Target, a Complex 1 LYR protein domain-containing protein from Chloropicon (possibly a single domain of it): MASSTQVGHLFRQYMRAAQKFPDVNVREFLKRRGREEFRKHANETDGTKLKKIITEGEKSIAMIERTSLVYGIYAPKHPSVLMK

Starting binder, an antibody Fv: VH: QVQLVQSGGEVKKPGASVKVSCKASGYTFTDYAISWVRQAPGQGLEWMGWIDPDDGKTNYEQKFQGRVTMTTDTSTGTAYMELRSLTSDDTAVYYCARGLGKFFIGLGNYFMDVWGQGTTVTVSS VL: DIQLTQSPDSLAVSLGERATINCKSSQSSTPDYPLILFIAWYQQKPGQPPKLLIYWASTRASGVPDRFSGSGSGTDFTLTISSLQAEDVAVYYCQQYYDGLYTFGGGTKVDIK

Folding the sequences together gives this model.
Amino acid sequence: MASSTQVGHLFRQYMRAAQKFPDVNVREFLKRRGREEFRKHANETDGTKLKKIITEGEKSIAMIERTSLVYGIYAPKHPSVLMK
Amino acid sequence: QVQLVQSGGEVKKPGASVKVSCKASGYTFTDYAISWVRQAPGQGLEWMGWIDPDDGKTNYEQKFQGRVTMTTDTSTGTAYMELRSLTSDDTAVYYCARGLGKFFIGLGNYFMDVWGQGTTVTVSS
Amino acid sequence: DIQLTQSPDSLAVSLGERATINCKSSQSSTPDYPLILFIAWYQQKPGQPPKLLIYWASTRASGVPDRFSGSGSGTDFTLTISSLQAEDVAVYYCQQYYDGLYTFGGGTKVDIK
Repeated sequence: MASSTQVGHLFRQYMRAAQKFPDVNVREFLKRRGREEFRKHANETDGTKLKKIITEGEKSIAMIERTSLVYGIYAPKHPSVLMK
Repeated sequence: QVQLVQSGGEVKKPGASVKVSCKASGYTFTDYAISWVRQAPGQGLEWMGWIDPDDGKTNYEQKFQGRVTMTTDTSTGTAYMELRSLTSDDTAVYYCARGLGKFFIGLGNYFMDVWGQGTTVTVSS
Repeated sequence: DIQLTQSPDSLAVSLGERATINCKSSQSSTPDYPLILFIAWYQQKPGQPPKLLIYWASTRASGVPDRFSGSGSGTDFTLTISSLQAEDVAVYYCQQYYDGLYTFGGGTKVDIK
């Protein structure tokens, strides 16, 4: 069963992922947007909505982590495309 | 399986209106905005606007403001685009498209990952 | 008004060779709209709807082969096909989101030389 504690854990995971993004503008944008979106759901009690928040949040964290890794490989300052 | 299925092609005279439908399935309809994009023969993609099925809010490209109406029927999971006062310049394939998702931080709604098959509208006298 | 300028309008590339498509936005990247998060690339084959290839400037959509890559910064973005295959003959579009508006580039037709 999804809960407000799980949403708090999700938010901390999200913020850790966002903090690792190499570009400062993207990093600060993701952090601002994350605070706004999690604040909207701070008092959510409906279990179905909470499950959606958790699922979409986990998906977004995975996307941020993949994009951060790819950006580090293909960014103009990284000449080797074989680096992870 | 996420799918958008559009109504069939139409032939219209100048001055008429057309209403294209886009039936969504395989996902929660109100969780995703629907964009409409058209493509004239041999031409590129032209974004027309979007509708949020959750609250009915729309945002139309300035070129279409006043001529286009986008609506949804949440009970059937169907989006509609009506274009009025047609001219031959409106001959195109009209697509509906859905984003990656809107609930988490909204970044998925900026890109269109599921497209309808297209509806050809021909305007001729 | 935001414009996305694609170049070239068309190119012919030998099978297995690299194809490079450029996209330039008239809108500067800002802290509220870092363009890296708002640039996508689509492939469109004749008679088909567009297919999402790349979003967030460099992230491949599900099922897109590794030979497709996106890069860029500031206002300048690139789609690269590292080793062109016969099934890659298509028109490619870049797309930008900014403040509720979607803008497509004019398209780049890729053919086999």

The site is helical, with hydrophobic patches around target Val26 and Phe29 and around Met63 and Ile64, and charged residues such as Arg32, Lys52 and Glu56. The binder meets it mainly through CDR-H3, CDR-L1 and CDR-L2. Binder residues carry H: or L: for the heavy or light chain, target residues have no prefix, and numbering is sequential along each chain.

All structures and binding effects here come from computation, not measurement.

## Variant 1

Are L:Pro31 to Lys, L:Tyr55 to Val and L:Thr59 to Ile worth making together?

Prediction: Probably, yes. Binding is expected to improve.

In CDR-L2, L:Ile59 trades threonine's hydrogen bond to Thr67 for packing against Met63, Arg66 and Thr67. The smaller framework residue L:Val55 only grazes Met63, where tyrosine packed. In CDR-L1, L:Lys31 rests on Asn25, replacing proline's backbone hydrogen bond to Arg32. Broader nonpolar contact at L:59 may help, though no substitution is isolated. All three enter the running best.

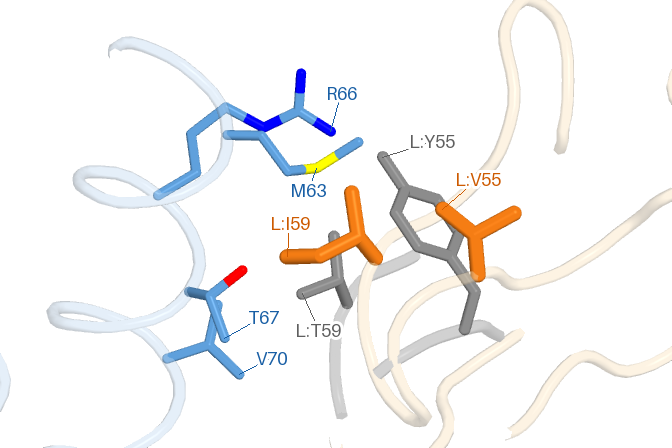
L:Thr59 to Ile and L:Tyr55 to Val near Met63, Arg66, Thr67 and Val70, with old side chains gray, new ones orange and target residues blue. In every panel, a dashed line is a polar contact in that particular model; the text goes by what most predictions agree on, which may be fewer bonds.

## Variant 2

Gain, loss or no change from H:Gly108 to Trp, L:Leu37 to Gly and L:Phe38 to Leu?

Prediction: A large loss.

In the running best, L:Leu37 covers Val26, Phe29 and Leu30, L:Phe38 lies against Phe29, and H:Gly108 has no stable contact. The variant cannot be placed reliably on the target. Stripping hydrophobic surface from CDR-L1 could be responsible, as could crowding CDR-H3 with tryptophan.

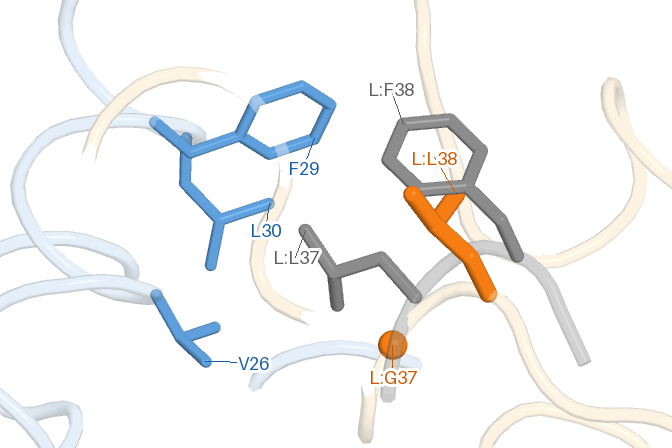
L:Leu37 to Gly and L:Phe38 to Leu, with Val26, Phe29 and Leu30.

## Variant 3

Does binding get worse or better with H:Lys102 to Ser?

Prediction: Much worse, most likely.

This CDR-H3 lysine has no lasting contact with the target, and serine merely brushes Glu56. The contacts do not explain so large a drop.

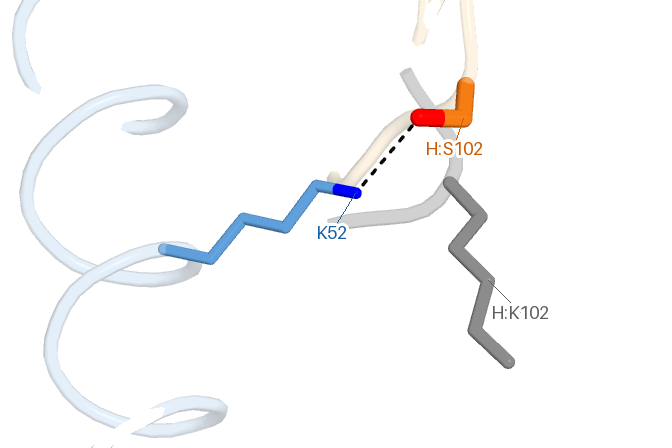
H:Lys102 to Ser, with Lys52.

## Variant 4

Is it worth combining H:Ile105 to Leu, H:Gly106 to Pro and L:Lys31 to Pro?

Prediction: Probably not; binding is expected to fall.

H:Ile105 packs against Tyr14, whereas leucine meets Arg33. H:Gly106 skims Arg33, whereas proline sits on Leu30. L:31 touches Asn25 either way. Proline restricts the backbone and may reshape CDR-H3 at the expense of the Tyr14 contact, but the substitutions' effects cannot be separated.

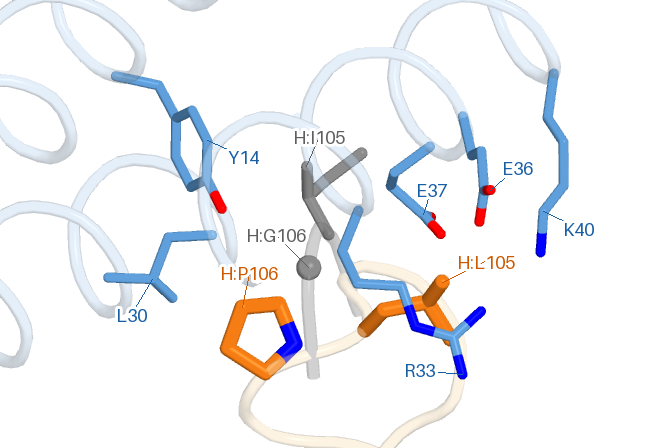
H:Ile105 to Leu and H:Gly106 to Pro near Tyr14, Leu30 and Arg33, with the old binder laid onto the new pose.

## Variant 5

Gain, loss or no change from L:Ser58 to Leu?

Prediction: Gain.

Serine in CDR-L2 hardly reaches Thr67 and Val70. Leucine packs against Val70 and Tyr71, and neighboring L:Ile59 gains contact with Val70 too. The longer, nonpolar side chain probably buries a hydrophobic patch that serine leaves open. This variant becomes the running best.

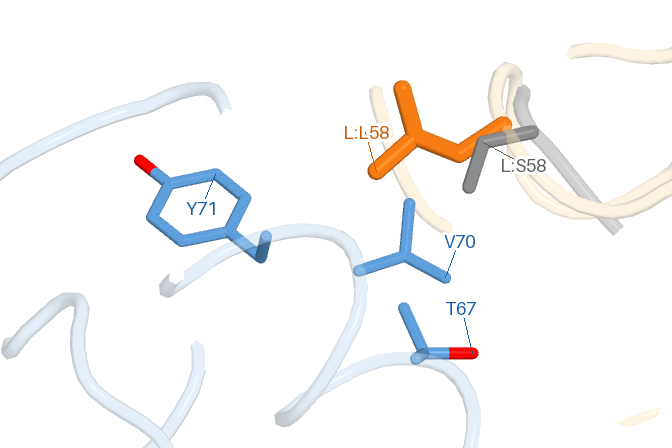
L:Ser58 to Leu, with Thr67, Val70 and Tyr71.

## Variant 6

Do H:Gly99 to Ile, H:Phe104 to Leu and L:Lys31 to Pro make binding worse or better?

Prediction: Worse, most likely.

H:Phe104 now lies against Glu37, while leucine makes only glancing contact with Glu56, Lys59 and Ser60. H:99 stays off the target and L:31 stays on Asn25. Losing the broad aromatic ring may matter, but so may adding bulk at the base of CDR-H3.

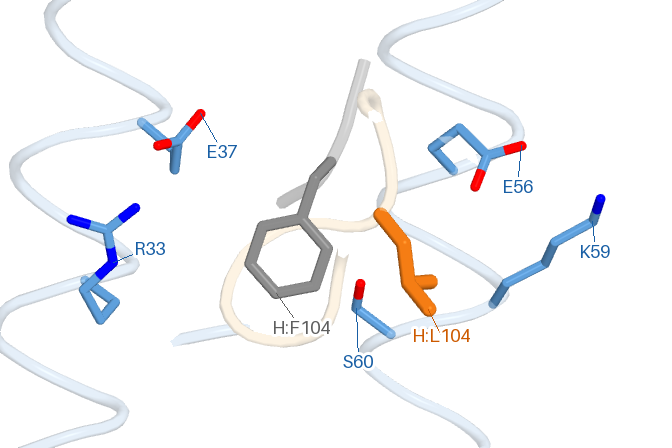
H:Phe104 to Leu, with Glu37, Glu56, Lys59 and Ser60.

## Variant 7

Would H:Gly106 to Tyr, H:Tyr110 to Phe and L:Pro34 to Val be worthwhile?

Prediction: Probably not; binding is expected to fall sharply.

Without its hydroxyl, H:110 loses the hydrogen bond to Arg33. H:Tyr106 finds no stable partner where glycine grazed Arg33 and Glu37, and H:Ile105 leaves Tyr14. L:Val34 keeps proline's contacts with Val26 and Phe29 and adds Asn25, while L:Ser73 picks up His78. CDR-H3 seems to loosen its hold, though the CDR-L1 change may also contribute.

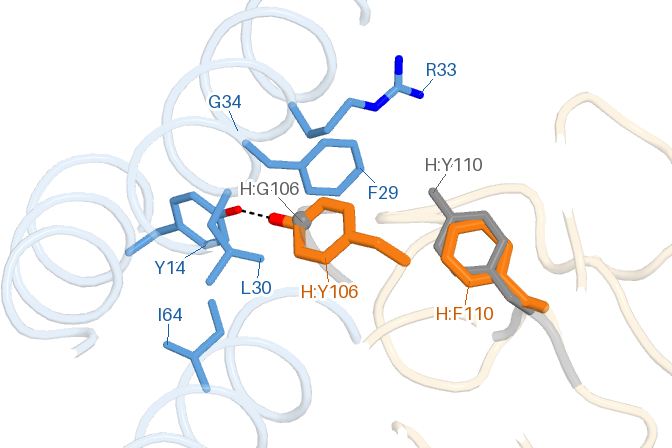
H:Gly106 to Tyr and H:Tyr110 to Phe near Tyr14, Leu30 and Arg33, with the old binder laid onto the new pose.

## Variant 8

Gain, loss or no change from L:Phe38 to Gly?

Prediction: Loss.

Phenylalanine packs against Phe29, and glycine has no side chain to reach it. Contact between these aromatic rings probably helps seat CDR-L1.

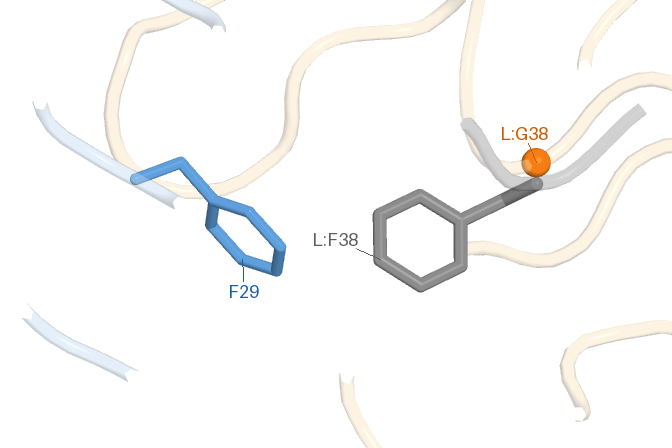
L:Phe38 to Gly, with Phe29.

## Variant 9

Is binding worse or better with L:Leu37 to Lys?

Prediction: Much worse, most likely.

Leucine nestles among Val26, Phe29 and Leu30; with lysine, no dependable binding arrangement emerges. Burying a charge among nonpolar side chains is costly, which plausibly explains the result.

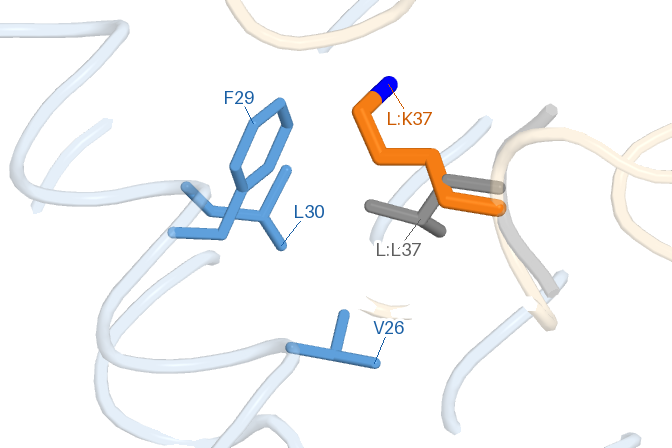
L:Leu37 to Lys, with Val26, Phe29 and Leu30.

## Variant 10

Is L:Pro34 to Leu worth making?

Prediction: Probably not; a steep fall in binding is expected.

Both residues pack against Val26 and Phe29. Contacts even appear elsewhere: H:Thr28 hydrogen-bonds to Lys52, H:Phe103 meets His41 and H:Leu107 meets Met63. These do not account for the loss. Proline's rigid ring may hold CDR-L1 in shape, which would also fit the variant containing valine here.

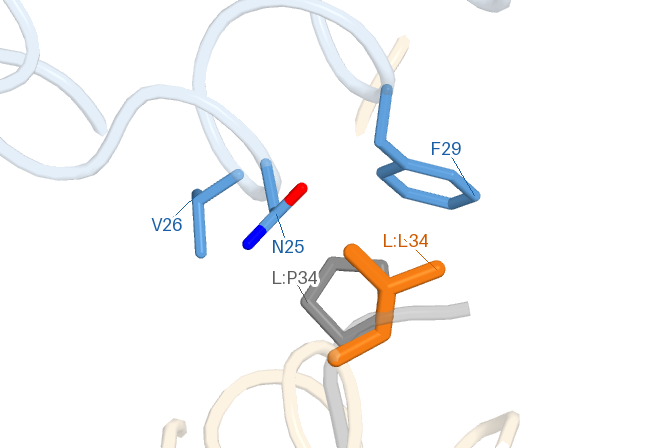
L:Pro34 to Leu, with Asn25, Val26 and Phe29.

## Variant 11

Gain, loss or no change from H:Leu107 to His, L:Pro34 to Asn and L:Phe38 to Tyr?

Prediction: A large loss.

H:Leu107 packs against Leu30 and Ile64, but the more polar histidine only skims Lys59 and Ser60. L:Asn34 keeps Val26, leaves Phe29 and hydrogen-bonds to Asp23 and Tyr71. L:Tyr38 stays on Phe29. The new polar contacts apparently cannot repay the lost packing and rigidity, though no single substitution can be blamed.

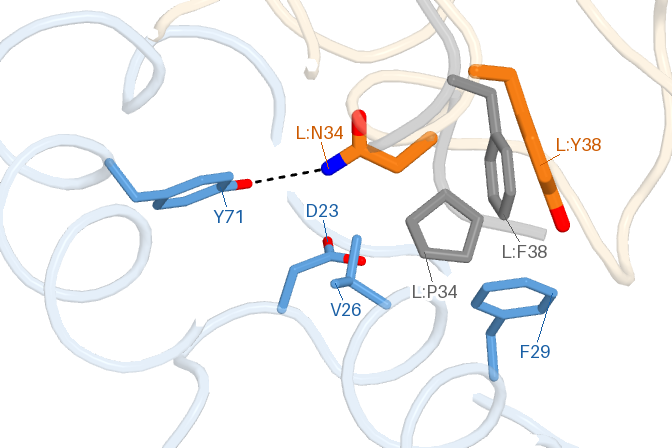
L:Pro34 to Asn and L:Phe38 to Tyr near Asp23, Val26, Phe29 and Tyr71, with the old binder laid onto the new pose.

## Variant 12

Does binding get worse or better with H:Phe104 to Leu, L:Lys31 to Pro and L:Ile36 to Pro?

Prediction: Much worse, most likely.

H:104 shifts from Glu37 to Phe38, Glu56 and Gly57, with a backbone hydrogen bond to Ser60. L:31 exchanges packing on Asn25 for a backbone hydrogen bond to Arg32, and L:36 loses Tyr71. Variant 6 shares the first two substitutions and falls less, so proline at L:36 may add harm by removing packing or distorting the loop. That variant also changes H:99, which clouds the comparison.

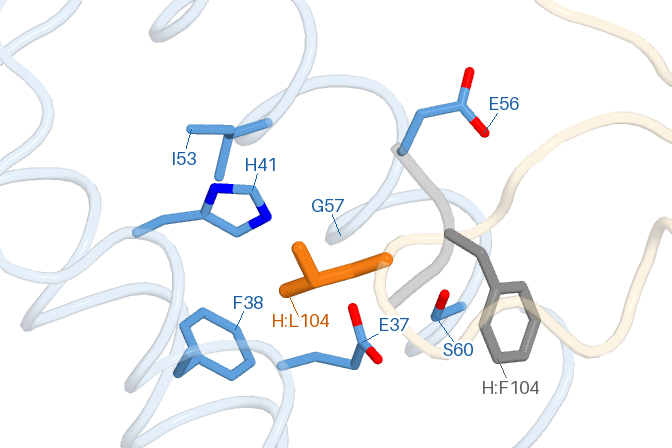
H:Phe104 to Leu, with Glu37, Phe38, Glu56, Gly57 and Ser60.

## Variant 13

Would L:Leu37 to Trp pay off?

Prediction: Probably not; binding is expected to drop steeply.

Tryptophan retains Val26, Phe29 and Leu30 and also reaches Phe21 and Thr67, but L:Leu58 loses Val70. The bulky ring may push CDR-L2 out of place. Taken with the glycine and lysine variants, this suggests that L:37 needs both nonpolar character and a close fit.

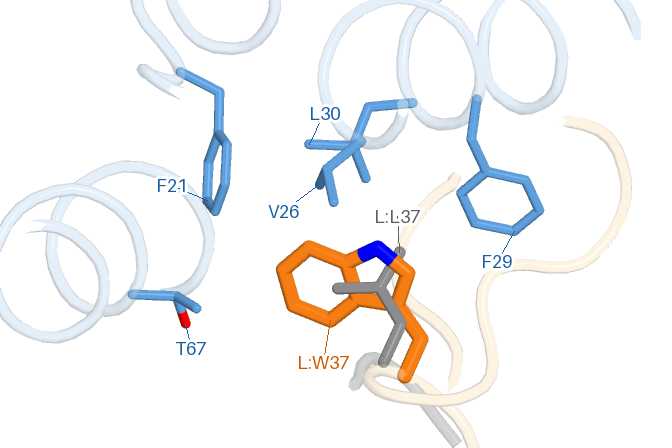
L:Leu37 to Trp, with Phe21, Val26, Phe29, Leu30 and Thr67.

## Variant 14

Gain, loss or no change from L:Tyr33 to Arg?

Prediction: Loss.

Neither side chain touches the target consistently, so contacts offer no explanation. Tyrosine may support CDR-L1's shape, or added positive charge may be unwelcome near the target's arginines.

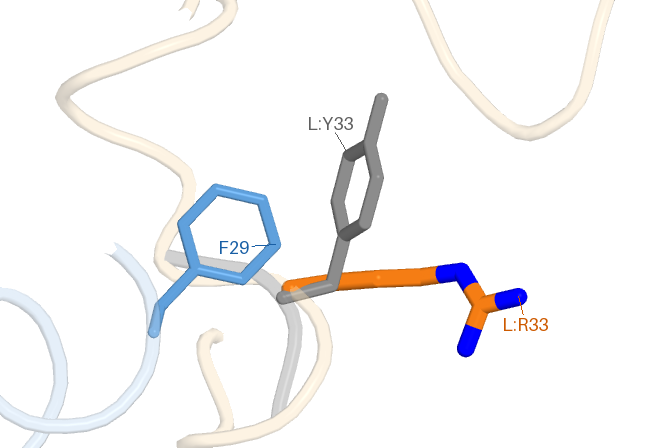
L:Tyr33 to Arg, with Phe29.

## Variant 15

Is binding worse or better with L:Asp32 to Lys?

Prediction: Worse, most likely.

The backbone hydrogen bond to Arg32 survives, but the side chain's charge reverses. Aspartate forms a salt bridge with that arginine in the starting design, so attraction probably gives way to repulsion.

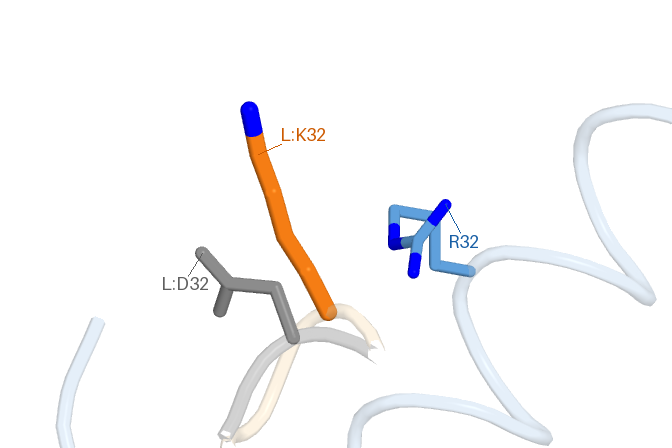
L:Asp32 to Lys, with Arg32.

## What the predictions favor

The overall best is variant 5, carrying L:Pro31 to Lys, L:Tyr55 to Val, L:Ser58 to Leu and L:Thr59 to Ile. It is predicted to bind far better than the start, with moderate confidence in the modelled interface.

Final sequence: VH: QVQLVQSGGEVKKPGASVKVSCKASGYTFTDYAISWVRQAPGQGLEWMGWIDPDDGKTNYEQKFQGRVTMTTDTSTGTAYMELRSLTSDDTAVYYCARGLGKFFIGLGNYFMDVWGQGTTVTVSS VL: DIQLTQSPDSLAVSLGERATINCKSSQSSTKDYPLILFIAWYQQKPGQPPKLLIVWALIRASGVPDRFSGSGSGTDFTLTISSLQAEDVAVYYCQQYYDGLYTFGGGTKVDIK

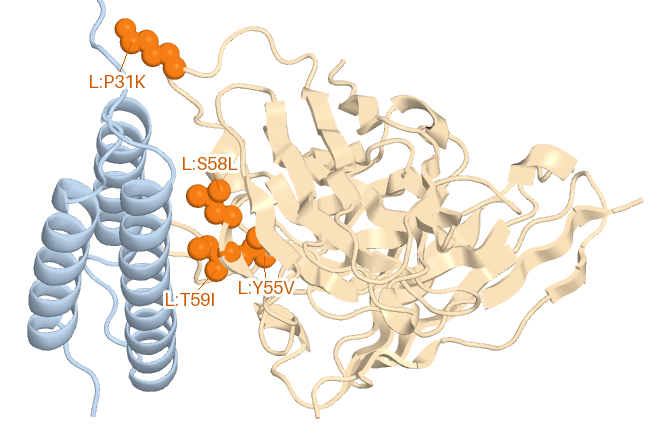
The whole final complex, with the target pale blue, the binder pale orange and side chains that differ from the start as orange spheres.

The predictions favor well-fitted hydrophobic side chains on the target's nonpolar patches. Around Val26, Phe29 and Leu30, that means rigid proline at L:34, leucine at L:37 and an aromatic ring at L:38. Along the helix from Met63 to Tyr71, it means leucine at L:58, beside L:Trp56, L:Ile59 and L:Ile36. The case for L:Leu58 is clearest, since it is tested alone.

CDR-H3 fares best unchanged, with H:Phe104 on Glu37, H:Ile105 on Tyr14, H:Leu107 on Leu30 and Ile64, and H:Tyr110 hydrogen-bonded to Arg33, although these are altered only in combinations. Acidic residues suit the nearby basic ones: L:Asp32 lies by Arg32, and the untested H:Asp31 pairs with Lys52.

The predictions argue against charge or extra bulk at L:37, removing the ring at L:38, replacing L:Pro34, and positive charge at L:32 or L:33. They also discourage treating H:Lys102 as spare just because it lacks a steady contact.